The site on this lectin from Moorena poses an awkward chemical problem. It is built largely from strands rich in serine and threonine, with a few acidic and hydrophobic side chains among them and in nearby loops. A binder, here a nanobody, must repay the cost of displacing water from that surface.

Target sequence: MATFKSVSGDDHEHIYGGVDQNGKMWGEGFTVTKGDPGCYTITFNPDKQFREKPGVVASVYVDENNTYSVPNLSVSVSNVSVSSFDCYTTNEDGDLKRAPFTFIAFGEKKK

Starting nanobody: QVQLVESGGGLVQAGGSLRLSCAASGFSFDLYPIAWYRQAPGKQRELVAAINDLGYRYYADFVKGRFTISRGNAKNTVYLQMNSLSVEDTAVYYCATWVKDEDGYPHQYWGQGTQVTVSS

Structure prediction before any mutation:
């Protein structure tokens, strides 16, 4: 387990995990609310919130059991705040579709 | 408080068209998704179409290109244009949204519904 500190010595928080092809979350420090198809809200647990808006990176991923095709899907991060962010998964036409994704959220801890 | 008010329902002949409106207030409309659901007598409520804050859309398979969802942010309104209607489309149509509380947890809110009746 790695603890990250800034150049200034301030403590940082990183929260990571994802949602699998069935919509089940994995990881700790957050909850996932599944909205409309392809719409997800990641809400940080009260003890895991950030001092200010964190950086968030997300990616769709290929299920290892589906080796016959590479999904043509994208994930977008939106509405990032100290307490939550949204993910939207879409196909090549921009239509919302459920898809697995993973993320990392990183920023300064709330004191 | 979050309020959603549907309008535009009514009686229409099979093959006809209707445009439903969902007027929204009590939240930052530009930041949240709006979806249309329907419920026919004796059936469970089902998702018809949705549009998120970035304009990405979802349509249920039974729509088959007949319906179009859109949002008019200047009027805080989401529209459902319904073409080529059939008797199977008869239902109460509801709009719904997800709005985050102060801790970032989304909660779903519903309108009161508008009746669409398609006659043969």
């Amino acid at each position: 387990m790695a603890t990250f500190k800034s150049v200034s010595g301030d403590d940082h928080e990183h929260i990571y995990g994802g949602v699998d092809q069935n919509g089940k979350m994995w990881g700790e420090g957050f909850t996932v609310t599944k909205g409309d198809p392809g719409c997800y809200t990641i809400t940080f647990n009260p003890d895991k919130q950030f001092r200010e808006k964190p950086g968030v990176v997300a990616s769709v991923y290929v299920d290892e059991n589906n080796t016959y095709s590479v999904p043509n899907l994208s994930v977008s991060v939106s509405n990032v705040s100290v307490s939550s962010f949204d993910c939207y998964t879409t196909n090549e036409d921009g239509d919302l579709k459920r898809a697995p994704f993973t993320f990392i959220a990183f920023g300064e801890k709330k004191k | 408080q979050v309020q959603l008010v549907e309008s535009g329902g009514g009686l229409v002949q099979a093959g006809g068209s209707l445009r439903l409106s969902c007027a929204a207030s009590g939240f930052s409309f530009d930041l949240y998704p709006i979806a249309w659901y329907r419920q026919a007598p004796g059936k469970q409520r089902e998702l018809v179409a949705a549009i998120n804050d970035l304009g990405y859309r979802y349509y249920a398979d039974f729509v088959k290109g007949r319906f179009t969802i859109s949002r008019g942010n200047a009027k805080n309104t989401v529209y459902l244009q319904m073409n080529s209607l059939s008797v199977e489309d008869t239902a109460v149509y509801y709009c719904a949204t997800w709005v985050k509380d102060e801790d970032g947890y989304p909660h779903q809110y519903w309108g009161q519904g508008t009746q669409v009746t398609v006659s043969s």

All structures and binding outcomes here are computed, not measured. Numbering runs sequentially along each chain, without an antibody scheme. Each variant is compared with the working design, the best so far, which changes only where stated.

## Alanine 50

The binder's A50, in CDR2, rests against target D36. Could A to V at position 50 cost the binder some grip?

Prediction: Yes, the grip loosens sharply. No reliable binding arrangement emerges, suggesting there is no room for valine's two extra methyl groups.

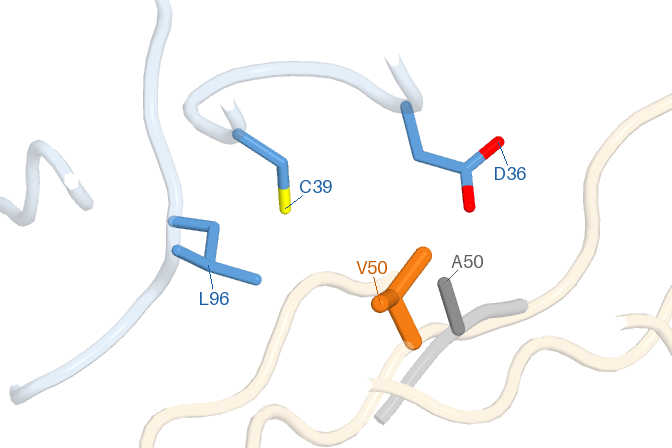
A to V at position 50, with the old side chain gray, the new one orange, and target D36, C39 and L96 blue. The close-ups each come from a single predicted structure, whose polar contacts are dashed; the discussion ignores those that don't recur across predictions.

## Glycine 104

Consider G to T at position 104, in CDR3, where the glycine backbone hydrogen-bonds to target T43. Does it raise, lower or preserve binding?

Prediction: It lowers binding greatly. The binder's placement becomes uncertain, perhaps because the loop needs a backbone shape that only glycine adopts easily.

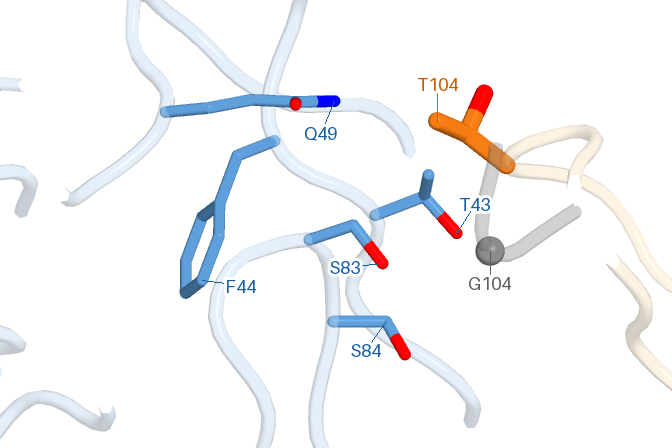
G to T at position 104, overlaid on the earlier pose, with target T43, Q49 and S83.

## Lysine 100

In CDR3, K100 forms a salt bridge with target D86 and a hydrogen bond with target S84. Does K to Y at position 100 make a better binder?

Prediction: No, a far poorer one. No convincing complex forms, probably because neutral tyrosine cannot replace the charge pairing.

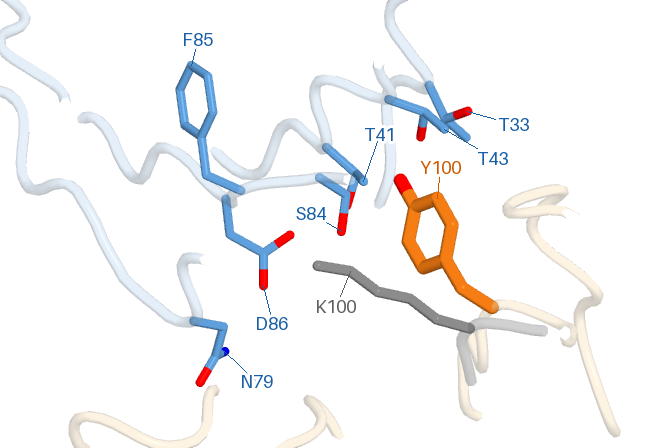
K to Y at position 100, overlaid on the earlier pose, with target S84 and D86.

## Tyrosine 105

The binder's Y105, in CDR3, lies against target T43. Could Y to K at position 105 weaken its hold?

Prediction: Yes, severely. The binder has no dependable placement. A flexible, charged lysine may be a poor cover for threonine's methyl group.

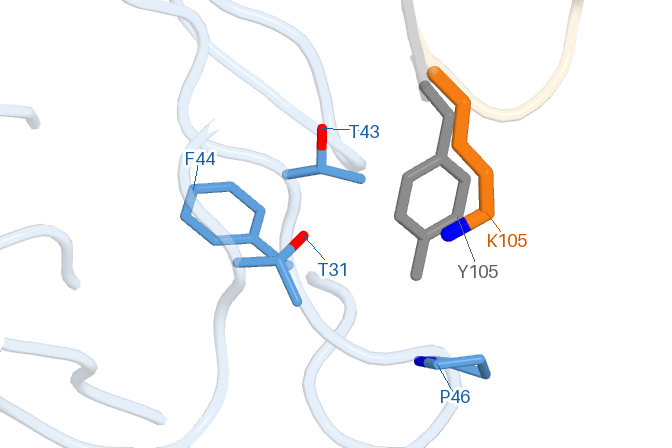
Y to K at position 105, with target T31, T43, F44 and P46.

## Tyrosine 58

Consider Y to N at position 58, where the CDR2 tyrosine meets target P37 and L96. Does binding rise, fall or hold?

Prediction: It falls steeply. The complex is no longer well defined, plausibly because small, polar asparagine cannot span these two nonpolar residues.

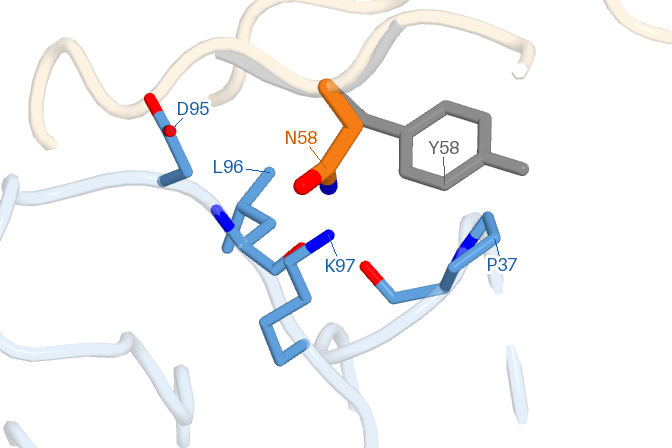
Y to N at position 58, overlaid on the earlier pose, with target P37 and L96.

## Aspartate 53

In CDR2, D53 hydrogen-bonds to target S78, N79 and Y88 and leans on the Y88 ring. Does D to N at position 53 improve on the working design?

Prediction: Yes, it binds better, and the substitution is kept. N53 retains those contacts except the bond to N79. Since a bond is lost, the gain may come from a neutral amide being cheaper to bury than a carboxylate.

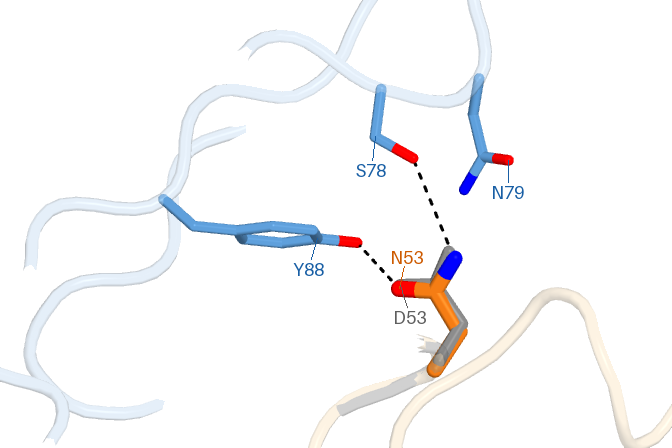
D to N at position 53, with target S78, N79 and Y88.

## Glycine 104 again

The binder's G104 still makes its backbone bond to target T43. Could G to V at position 104 loosen the grip?

Prediction: Yes, drastically. Again no trustworthy arrangement appears. Polar threonine and nonpolar valine fare alike, pointing to bulk or backbone strain from their branched side chains.

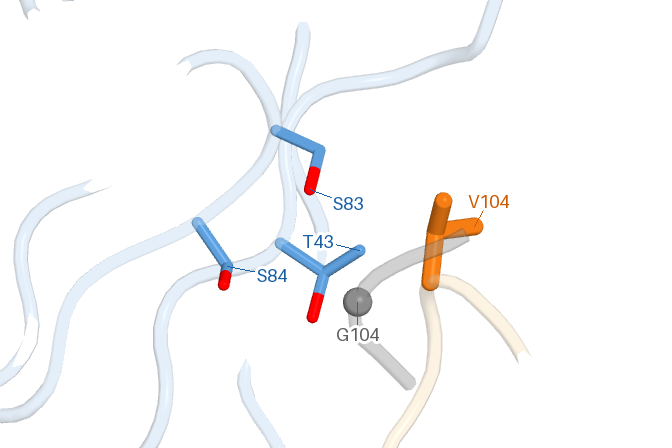
G to V at position 104, with target T43, S83 and S84.

## Asparagine 52

Consider N to D at position 52, where the CDR2 asparagine sits against target Y88. Is binding raised, lowered or preserved?

Prediction: It is greatly lowered. The binder finds no clear seat. The two side chains are similar in shape, so the likely cause is negative charge beside the aromatic ring.

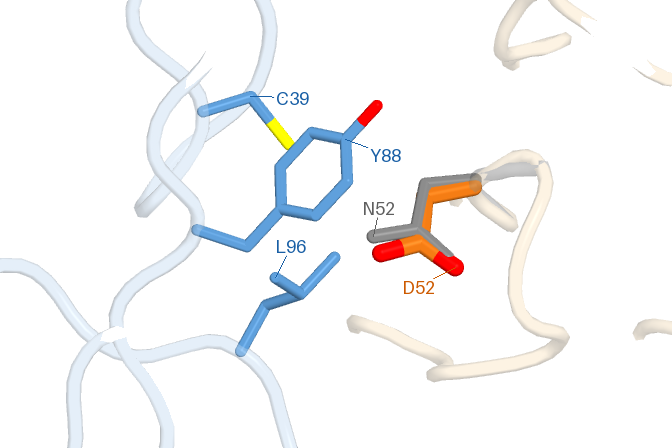
N to D at position 52, overlaid on the earlier pose, with target C39, Y88 and L96.

## Tyrosine 105 again

The binder's Y105 covers target T43. Does Y to L at position 105 give a better binder?

Prediction: No, they are on par, and tyrosine stays. Leucine only grazes target T33 and T43. Given the lysine result, the ring seems dispensable if its replacement is hydrophobic.

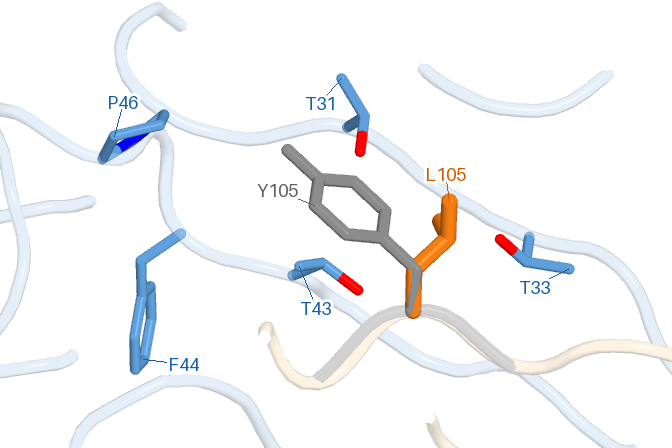
Y to L at position 105, with target T33 and T43.

## Aspartate 103

In CDR3, D103 merely brushes target T43, Q49 and S83. Could D to G at position 103 cost some grip?

Prediction: No, the grip tightens, and glycine is carried forward. It makes the same faint contacts, so these do not explain the gain. Removing the charge or freeing the loop might.

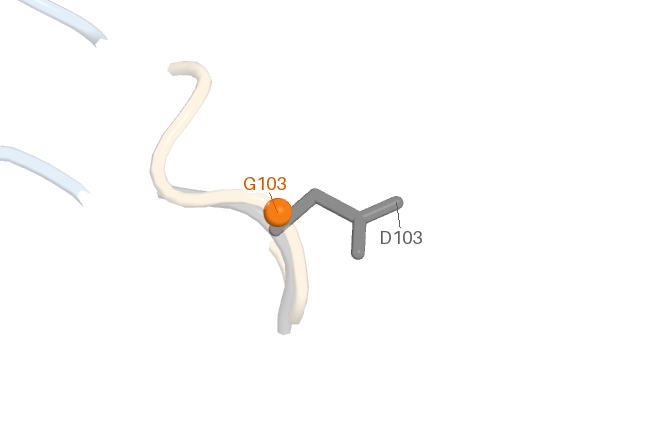
D to G at position 103, with no target residue close enough to draw.

## Isoleucine 34

Consider I to M at position 34, a CDR1 residue with no steady target contact. Does binding strengthen, weaken or hold?

Prediction: It holds, and isoleucine stays. Methionine just reaches target D36. Binder Y37 gains a hydrogen bond to that aspartate while binder Y56 loses its packing against target Y88, changes that may offset each other.

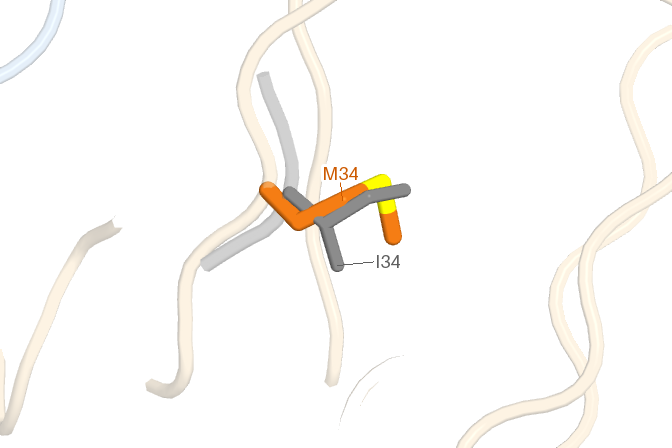
I to M at position 34, with no target residue near enough to show.

## Asparagine 52 again

The binder's N52 adjoins target Y88. Is the variant with N to T at position 52 the better binder?

Prediction: Yes, and it becomes the working design. T52 contacts both Y88 and L96 on the target, a patch that probably suits its methyl group. Binder Y37 gains a hydrogen bond to target D36 and binder Y56 settles against target G94, though binder N53 loses its bond to target S78.

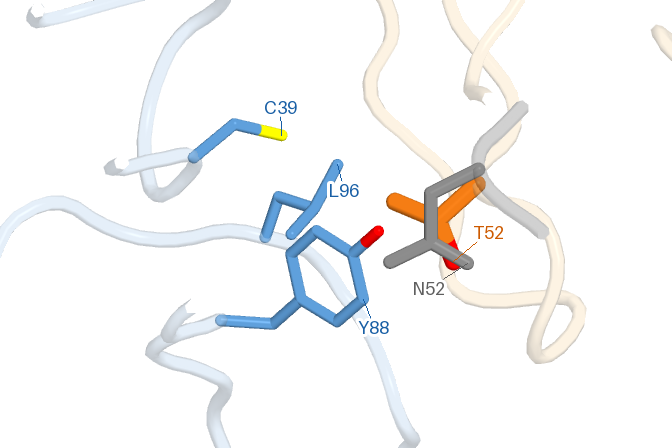
N to T at position 52, with target C39, Y88 and L96.

## Serine 28

In CDR1, S28 has no lasting contact with the target. Could S to D at position 28 weaken the hold?

Prediction: No, it stays about as before, and serine remains. Aspartate makes no steady contact either, so its charge presumably stays in water.

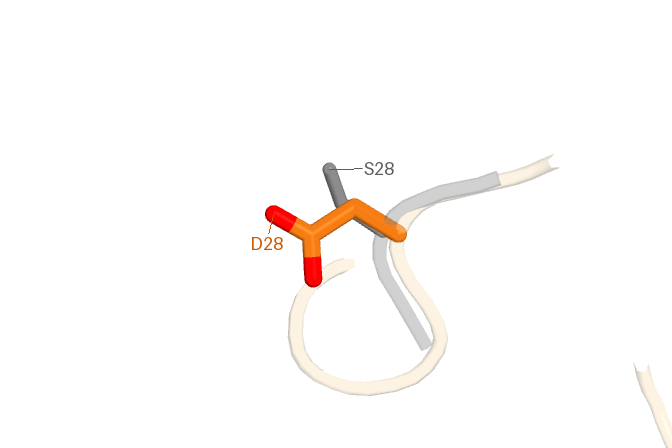
S to D at position 28, with no target residue within drawing range.

## Aspartate 30

Consider D to G at position 30, another CDR1 residue without a steady target partner. Does it raise, lower or preserve binding?

Prediction: It preserves binding, and aspartate stays. Glycine also lacks a partner, suggesting that this charge matters little to the interface.

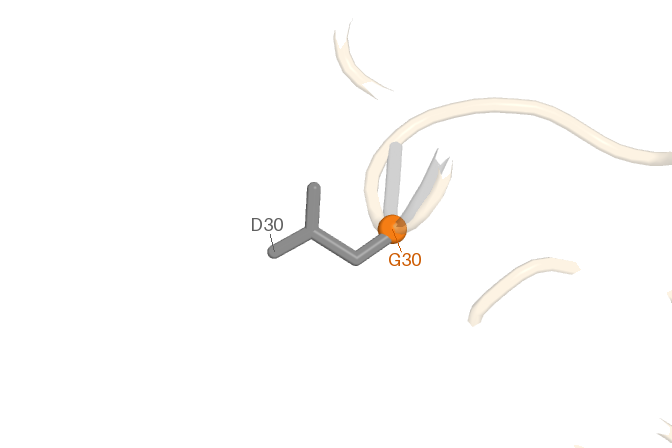
D to G at position 30, with no target residue close enough to appear.

## Glycine 103

The binder's G103 lightly touches target T43, Q49 and S83. Does G to N at position 103 make a better binder?

Prediction: No, the two are level, and glycine stays. The light contacts persist. Since asparagine does as well as glycine, the earlier gain more likely came from shedding aspartate's charge than from flexibility.

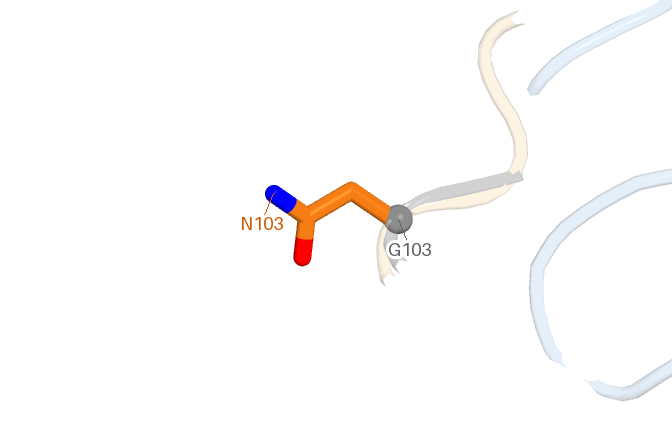
G to N at position 103, with no target residue near enough to draw.

## Asparagine 53

The binder's N53 hydrogen-bonds to target Y88 and rests against it. Could N to L at position 53 cost some grip?

Prediction: Yes, the grip loosens, so asparagine stays. Leucine makes no steady contact, perhaps because its side chain cannot hydrogen-bond. Binder L54 and W98 lose their packing against target Y88 and T33, respectively. Binder P33 gains contacts with target C39 and Y88, apparently too little to compensate.

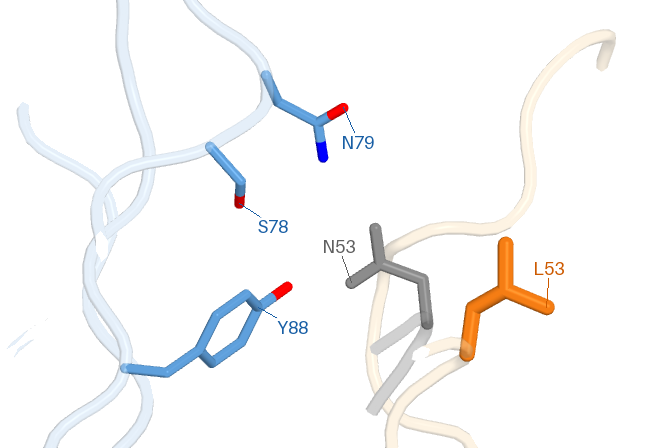
N to L at position 53, with target S78, N79 and Y88.

## What this target wants

The best design combines D to N at position 53, D to G at position 103 and N to T at position 52. It is predicted to bind far better than the start, with a confidently modelled interface.

Final nanobody: QVQLVESGGGLVQAGGSLRLSCAASGFSFDLYPIAWYRQAPGKQRELVAAITNLGYRYYADFVKGRFTISRGNAKNTVYLQMNSLSVEDTAVYYCATWVKDEGGYPHQYWGQGTQVTVSS

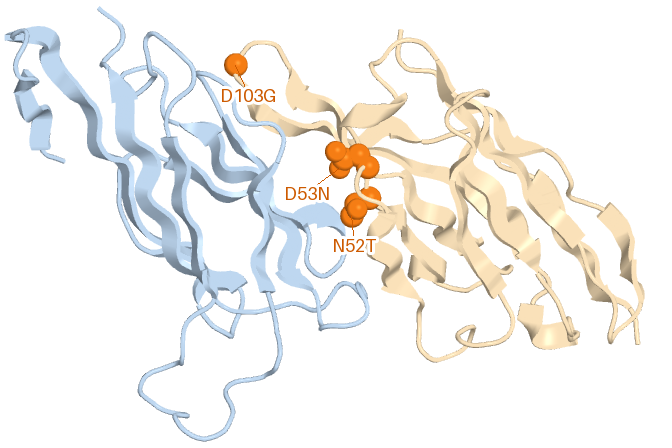
The final complex, with the target pale blue, the binder pale orange and the side chains that differ from the start as orange spheres.

The predictions favor a CDR2 that covers target P37, Y88 and L96, with small alanine at 50, threonine at 52, a neutral hydrogen-bonding residue at 53 and tyrosine at 58. Binder L54, Y56 and the R57 backbone also engage this patch, though none was varied.

In CDR3, they favor lysine at 100 to pair with target D86, an uncharged residue at 103, glycine at 104, and tyrosine or leucine at 105. The substitutions tried at CDR1 positions 28, 30 and 34 make little difference.

They disfavor branched side chains at binder positions 50 and 104, aspartate at 52, 53 or 103, leucine at 53, lysine at 105, and giving up either the K100 salt bridge or the Y58 ring.